The starting design is a 121-residue nanobody set against L-2,4-diaminobutyric acid acetyltransferase from Bacillales. Nothing here comes from a binding experiment: every structure and outcome is predicted. Residues are numbered sequentially along each chain, not by an antibody scheme.

Target: MMLEEVDIRPPSERDGGDMWRAARDAGTLDVNTPYSYLLLGKHFGGTCAVAKRGGKTVGFVTGFRPPGKPDTWFVWQIGVDAEARGQGIGRRLLEHVLGRSDNADIRYLEATVSPSNAASRSLFFGLARSLGLDCEISAGFPAELFPDGAHEKEELYRIGPFTYQP

Starting nanobody: EVQLVESGGGLVQPGGSLTLSCAASGFTFDFYAMAWYRQAPGKKRELVAGILRAGIIGYMDSVKGRFTISRDNAKNSVYLQMNSLRAEDTAVYYCARLDSESIDSDEFDHWGQGTLVTVSS

Here is the predicted structure of the unmutated complex.
């Protein structure tokens, strides 16, 4: 079996437009302003990734280390284009970020996941299970904090601690 | 044909050490996450330790600090160093490869035959 060649790398600001498009086309993500994806590419490339196939962005992950929890990678968004799903690209995006040498001091992954988002739940539970870890679920953002009242609550998923083979 | 062959099991006294090895063949080893599972008599199979393709490692709580998983991509091998062994570590230990065909899968798609570890005085 051979997957089409998929290259995963940190974004720069030049990838911001493609990340925005991928978020829009995912159909399941809040689409932030294009400006936000430019900022993430420019300043947070070390904790973000883009997946490219034939020069086209087919998936991405955005995230950061919260200032109060520098051993934690908070995953903001992860999206894979419909035609590229089912090929492990979401998992590979997470692994690529965690596997970078500059990220070897990360011990925990966090994300917020809405209860209706089965794909994200499966992704994070699968990662935790492959490492013999539990995925802890706790309160994240209750629905009442969202101003227009239409947003499902977000539960906090936490996986760790990781270690790294030298 | 994918093959995973475990070795290194045996009888050891409490507090002792063993190193398990798993030789892999028939696939591109460094593209896959690998794991050690164990199954004690009458119990469910449980994941002991996992190692992702980039060397990211996790352990179940009861073995953390005592067991070390590692991989050698040049030798297509994964290892489990078991120190400070306890009676409750007695089990058949299996090497496993993660199913790479689905992001939803938490099941490994290939297993070795297992190697028995018995911790008894």
């Amino acid at each position: 079996m051979m997957l089409e060649e998929v290259d995963i790398r940190p974004p720069s600001e030049r990838d911001g437009g493609d990340m925005w498009r991928a978020a829009r086309d995912a159909g399941t993500l809040d689409v932030n302003t294009p400006y936000s994806y430019l900022l993430l590419g420019k300043h947070f490339g070390g904790t973000c990734a883009v997946a490219k196939r034939g020069g086209k962005t087919v998936g991405f992950v955005t995230g950061f280390r919260p200032p109060g929890k520098p051993d934690t990678w908070f995953v903001w968004q992860i999206g894979v284009d419909a035609e590229a799903r089912g090929q492990g690209i979401g998992r590979r995006l997470l692994e690529h970020v965690l596997g970078r040498s500059d990220n070897a001091d990360i011990r925990y992954l966090e994300a917020t996941v809405s209860p209706s988002n089965a794909a994200s739940r499966s992704l994070f539970f699968g990662l935790a299970r492959s490492l013999g870890l539990d995925c802890e679920i706790s309160a994240g953002f209750p629905a009442e904090l969202f101003p227009d009242g239409a947003h499902e609550k977000e539960e906090l998923y936490r996986i760790g601690p990781f270690t790294y083979q030298p | 044909e994918v093959q995973l062959v475990e070795s290194g099991g045996g009888l050891v006294q409490p507090g002792g050490s063993l190193t398990l090895s798993c030789a892999a063949s028939g696939f591109t080893f460094d593209f896959y996450a690998m794991a050690w599972y164990r199954q004690a008599p009458g119990k469910k199979r449980e994941l002991v330790a996992g190692i992702l393709r980039a060397g990211i490692i996790g352990y179940m709580d009861s073995v953390k600090g005592r067991f070390t998983i590692s991989r050698d991509n040049a030798k297509n091998s994964v290892y489990l160093q078991m120190n400070s062994l306890r009676a409750e570590d007695t089990a058949v230990y299996y090497c496993a490869r993660l199913d790479s065909e689905s992001i939803d899968s938490d099941e490994f798609d290939h297993w070795g035959q297992g190697t028995l570890v018995t911790v008894s005085s």

The nanobody leans mostly on CDR2. Its G55, I57 and Y59 form backbone hydrogen bonds with target Q165, T163 and L131, respectively. Its I56 nestles among target L98, G99, F162 and Y164, and its L52 rests on target E95 and L131. From the framework, L47 lies against target S130 to G132 and R71 hydrogen-bonds to target Q165. In CDR3, D106 forms a salt bridge with target R129, while R53 in CDR2 sits near the like charge of target R92.

Each mutant is built on the running best, initially this design. Residues belong to the nanobody unless marked as the target's.

The first mutant is G50F+I57W+E101I. G50 grazes target S130 and L131, I57 pairs with target T163 and leans on target Q165, and E101 in CDR3 brushes target G86. The variant is predicted to bind worse and is dropped. It has no reliable pose. The aromatic rings may crowd CDR2, but no single mutation can be blamed.

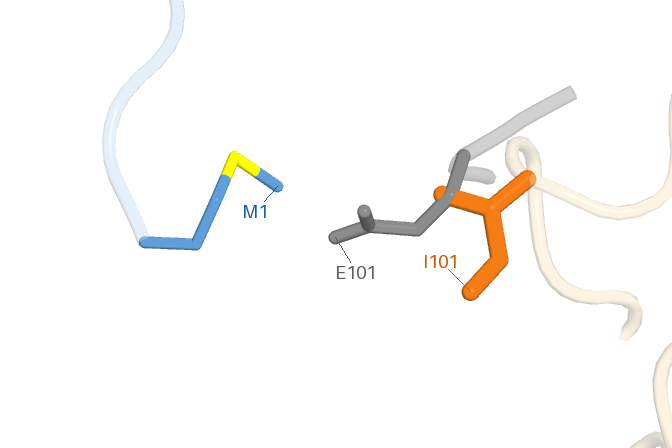
E101I near target M1, overlaid on the earlier pose, with the old side chain gray, the new one orange and target residues blue. Only one of the repeated predictions is pictured each time, with dashes for its possible hydrogen bonds; the description keeps to bonds found in a majority of the models.

I56L shifts a branch in the side chain that sits among target L98, G99, F162 and Y164. The predicted effect on affinity is detrimental, so isoleucine stays. The mutant cannot be placed with confidence. Since both residues are hydrophobic and equal in size, this patch probably cares about shape.

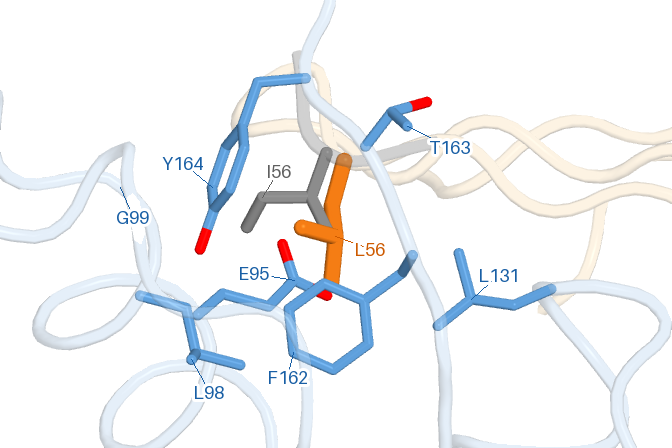
I56L among target L98, G99, F162 and Y164.

G50H+L52R changes the glycine skimming target S130 and L131 and the leucine resting on target E95 and L131. This variant is computed to bind worse and is set aside. No dependable pose emerges. Arginine could in principle pair with target E95, but large polar groups may be poor neighbors for target L131.

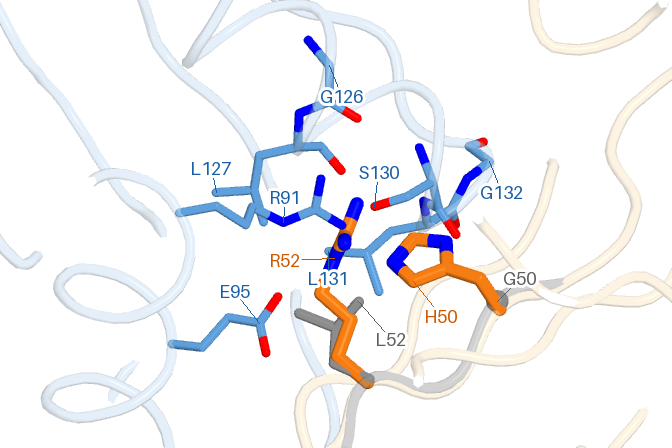
G50H+L52R overlaid on the earlier pose, near target E95, S130 and L131.

S100P replaces a CDR3 serine that has no lasting contact with the target. In terms of predicted binding, it is an improvement, and it becomes the running best. The backbone of P100 now hydrogen-bonds to that of target G88. Proline restricts backbone motion, so it may hold the loop in a shape suited to the target.

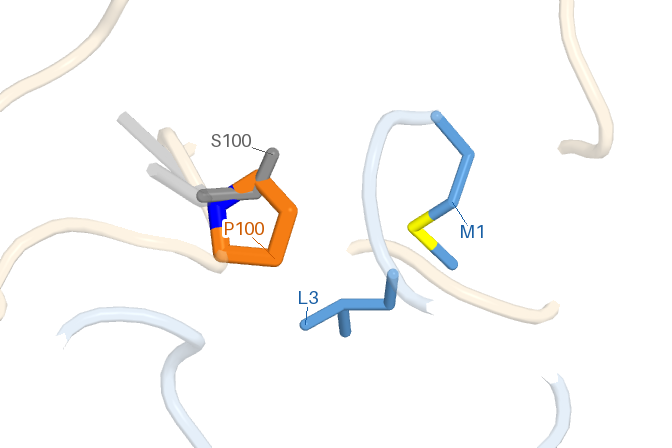
S100P with target M1 and L3.

P100S+E101D restores serine in place of the proline bonded to target G88 and shortens the glutamate that brushes target L3 and G86 to G88. The expected result is much weaker binding, and the pair is discarded. The pose becomes uncertain. A looser loop without proline is a plausible contributor, though the aspartate's share is not isolated.

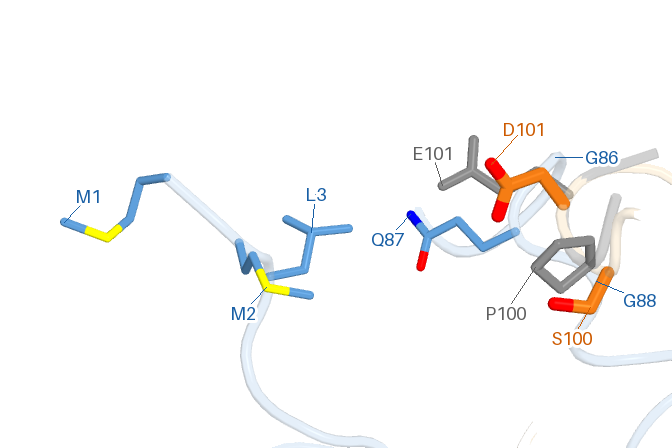
P100S+E101D beside target L3, G86, Q87 and G88.

Y59N puts a small amide in place of a CDR2 tyrosine whose backbone bonds to target L131. It leaves predicted affinity about as it is, and tyrosine is kept. N59 makes the same bond, while D61 comes near the like charge of target D134. The ring seems dispensable, as befits a contact made through the main chain.

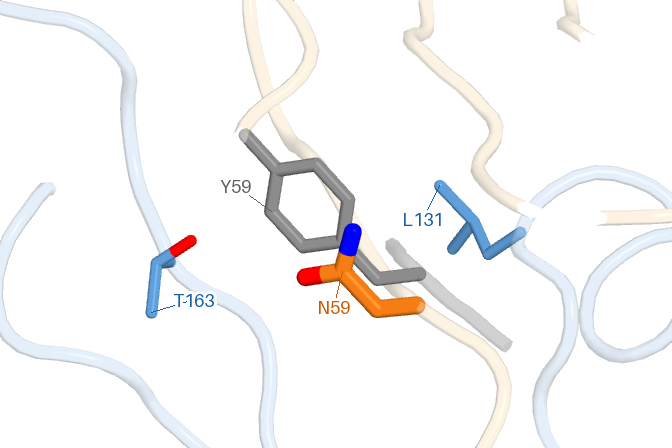
Y59N beside target L131 and T163.

Y32R+A33K+I57L reaches into CDR1, where Y32 has no steady contact and A33 just meets target R91, and also alters the residue paired with target T163. The variant is predicted to bind far worse and is dropped. With no trustworthy pose, the cause is open, but new positive charges near target R91 could be repelled.

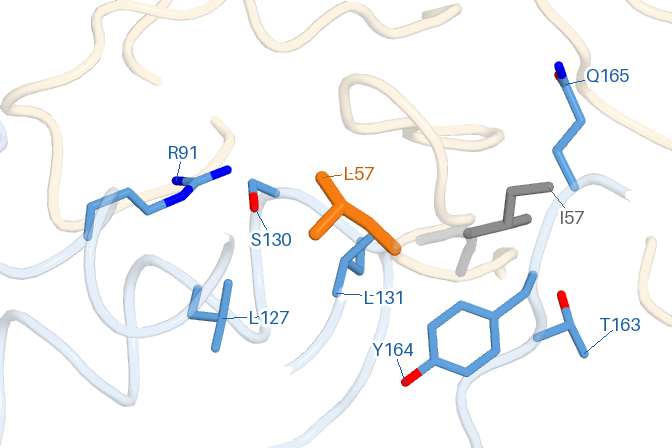
I57L overlaid on the earlier pose, near target T163, Y164 and Q165.

G50A+Y59R adds a methyl group beside target S130 and L131 and a charge to the residue whose backbone bonds to target L131. The computed effect on affinity is strongly detrimental, so neither is kept. No clear pose is found. Since position 59 tolerates asparagine, crowding at position 50 is a suspect, although arginine may bring its own problems.

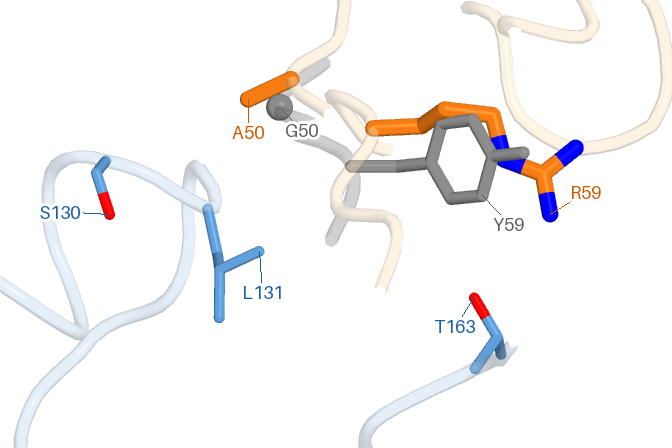
G50A+Y59R with target S130, L131 and T163.

I56L returns, now alongside P100, again replacing the isoleucine that touches target L98, G99, F162 and Y164. The variant binds worse in the prediction, and isoleucine stays. This time there is a pose: leucine still reaches target L98 and F162 but loses its packing on target G99 and Y164. Isoleucine's branching appears to fill the patch better.

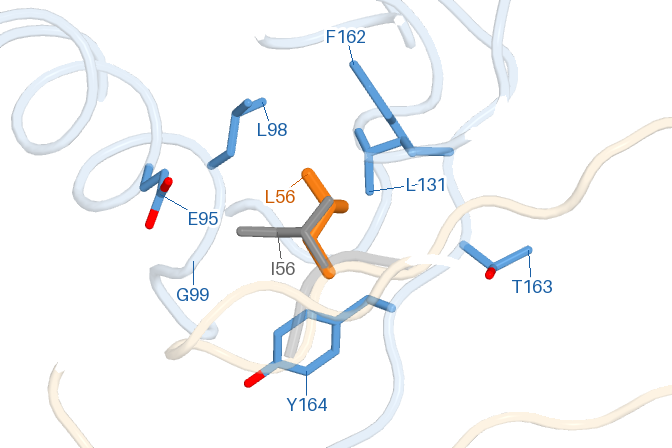
I56L in the P100 design, with target L98, G99, F162 and Y164.

G58L gives a side chain to a CDR2 glycine in light contact with target L131. For predicted binding, it is a large step backward, and glycine is retained. The mutant has no convincing pose. Position 58 lies between residues that bond to the target's backbone, so leucine may lack room or distort that stretch.

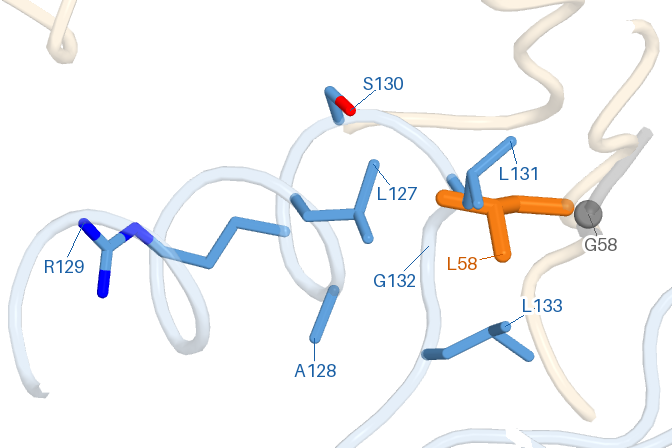
G58L overlaid on the earlier pose, near target S130, L131 and G132.

L52Q+D104Y+S105A alters the leucine on target E95 and L131, a CDR3 aspartate with no stable contact, and a serine that grazes target R91 and G126. The modelled result is much weaker binding, and the set is rejected. No pose is secure enough to explain it, though a polar glutamine might cover target L131 less well than leucine.

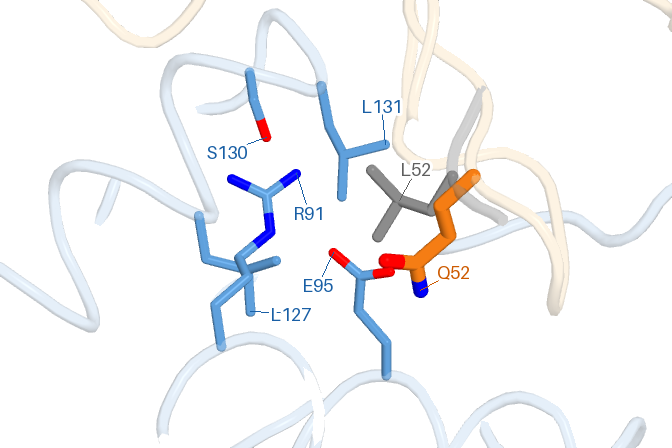
L52Q overlaid on the earlier pose, near target R91, E95 and L131.

F31R+Y59F+D106K spans all three loops. F31 has no steady partner, Y59 bonds to the backbone of target L131, and D106 lies against target R129 in a salt bridge. The combination sharply weakens predicted affinity and is not kept. F59 preserves the backbone bond, but K106 hardly reaches target R129, and R71 loses its bond to target Q165. There are gains too: R31 forms a salt bridge with target E5, and I56, L98 and I103 settle against target L131, S130 and S122, respectively. Placing a positive charge by target R129 is the likeliest cost, though it is not tested alone.

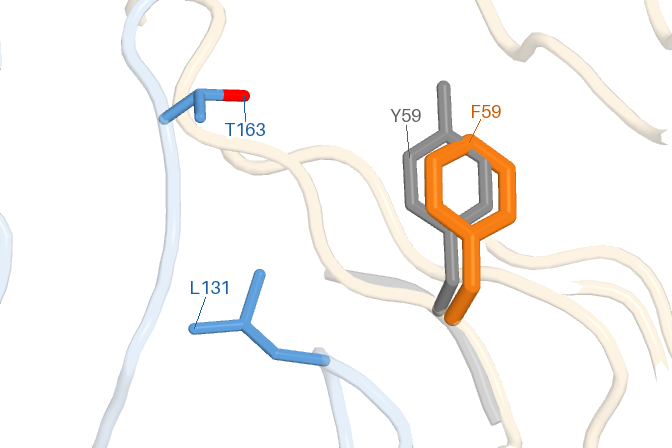
Y59F beside target L131 and T163.

F31L+I57T changes the same uninvolved phenylalanine and the isoleucine that pairs with target T163 and leans on target Q165. The variant is expected to bind better and becomes the running best. L31 has no steady contact. T57 keeps the backbone pairing and adds hydrogen bonds involving both the side chain and backbone of target T163. Threonine branches like isoleucine but carries a hydroxyl, which plausibly suits this polar neighbor, though F31L may also contribute.

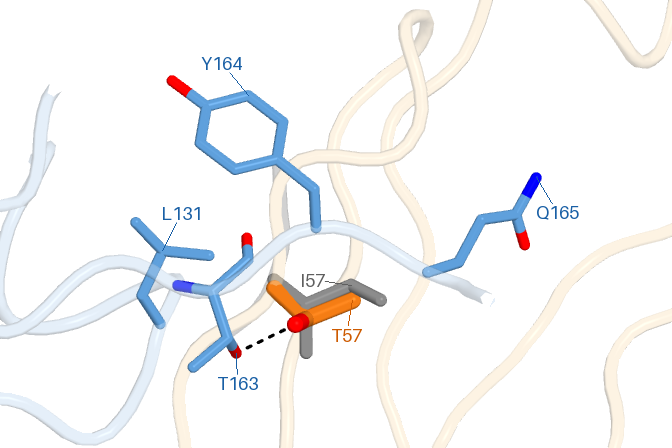
I57T beside target T163, Y164 and Q165.

I103G removes a CDR3 side chain that has no regular contact with the target. Little effect on affinity is expected, and the running best is unchanged. The glycine finds no partner either, suggesting that this side chain matters little here.

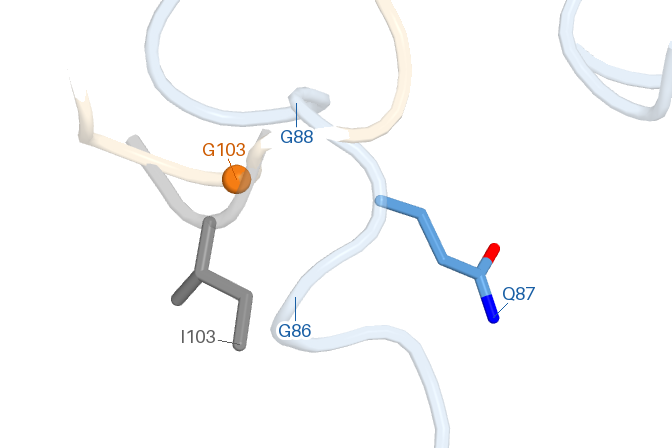
I103G with target G86, Q87 and G88.

D30S+I103G+F108G combines that mutation with one in CDR1 and another in CDR3, all at residues without steady target contacts. This variant is predicted to bind better and takes over as the running best. G103 now forms a backbone hydrogen bond with target G126, and L98 rests on target S130. E101 lies against target G86 and bonds to the backbone of target G88. Since I103G alone is neutral, the gain seems to need at least one companion, perhaps because trimming side chains lets CDR3 settle differently.

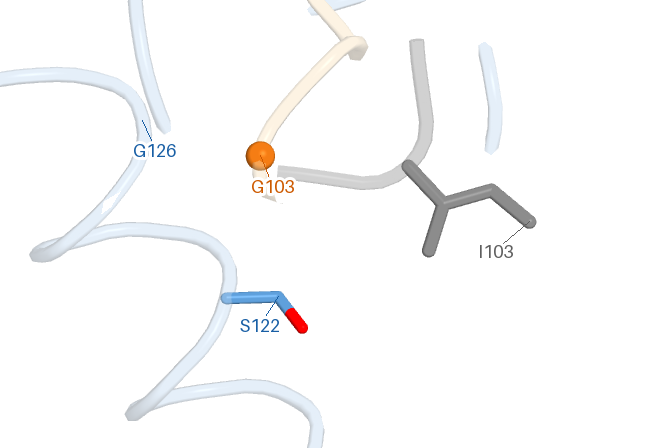
I103G near target S122 and G126, with the previous nanobody overlaid on the new pose.

D99N+E101D+S102G stays within CDR3. D99 has no lasting contact, E101 lies along target G86 to G88 and bonds to the last of these, and S102 skims target G126. In predicted binding, this is neither a gain nor a loss, and it is not adopted. D101 only brushes that target loop and G102 grazes target R91 and G126, while R53 gains a salt bridge with target E95. The changes may offset each other.

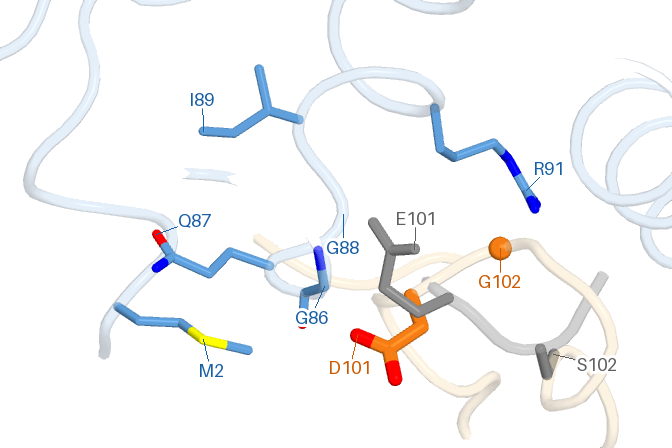
E101D and S102G near target G86, Q87, G88 and R91.

E101D+D104E shortens the acid lying along target G86 to G88 and lengthens the one whose backbone bonds to target R129. What it produces is essentially unaltered computed binding, so the running best stands. D101 touches target G86 and bonds to the backbone of target Q87 and G88. E104 rests on target R121 and F125, forming a salt bridge with the arginine. P100 meets target R91 and E107 meets target R129, but D106 loses its salt bridge. CDR3 seems to trade one workable arrangement for another.

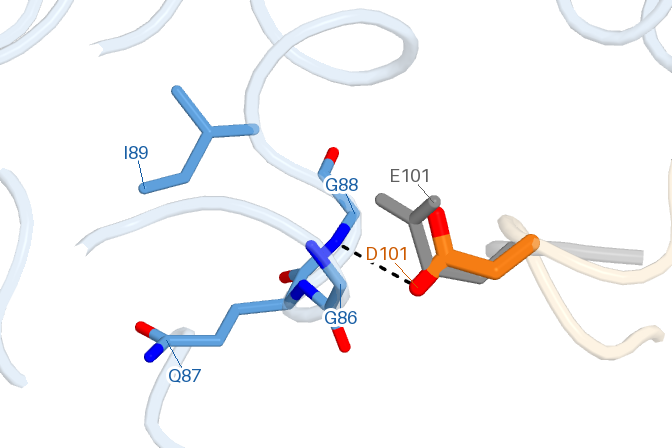
E101D beside target G86, Q87, G88 and I89.

The best design overall carries D30S+F31L+I57T+S100P+I103G+F108G. It is predicted to bind far better than the start, with moderate confidence in the modelled interface.

Final nanobody: EVQLVESGGGLVQPGGSLTLSCAASGFTFSLYAMAWYRQAPGKKRELVAGILRAGITGYMDSVKGRFTISRDNAKNSVYLQMNSLRAEDTAVYYCARLDPESGDSDEGDHWGQGTLVTVSS

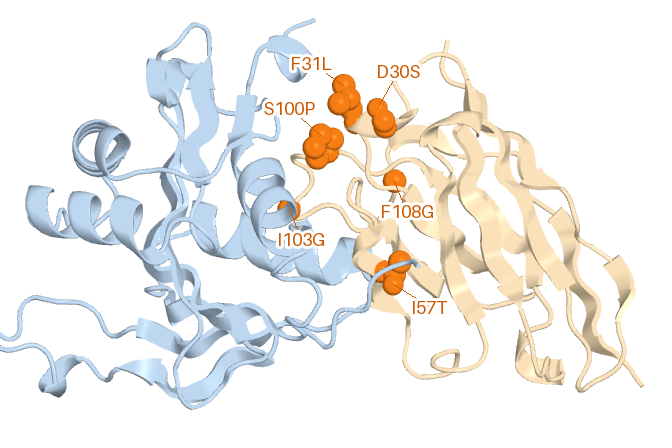
The final complex, with the target pale blue, the nanobody pale orange and the mutated side chains as orange spheres.

Against this target, the predictions favor a CDR2 whose backbone, at positions 55, 57 and 59, pairs with target Q165, T163 and L131. They prefer isoleucine at 56 for the hydrophobic patch of target L98, F162 and Y164. The favored design also has a small, branched hydrogen-bonding residue, threonine, at 57, and keeps leucine at 52 against target L131. The aromatic ring at 59 appears optional.

In CDR3, they favor proline at 100, although its bond to target G88 does not persist in the final model, and glycine at 103 in the company of D30S and F108G. Acidic residues at 101, 104 and 106 suit the target's G86 to G88 loop and the area around its R129, with some freedom in length at 101 and 104.

The clearest things to avoid are leucine at 56 and bulk at 58. On the weaker evidence of combined mutations, the predictions also discourage replacing glycine at 50, making 52 polar, and bringing positive charge toward target R91 or R129.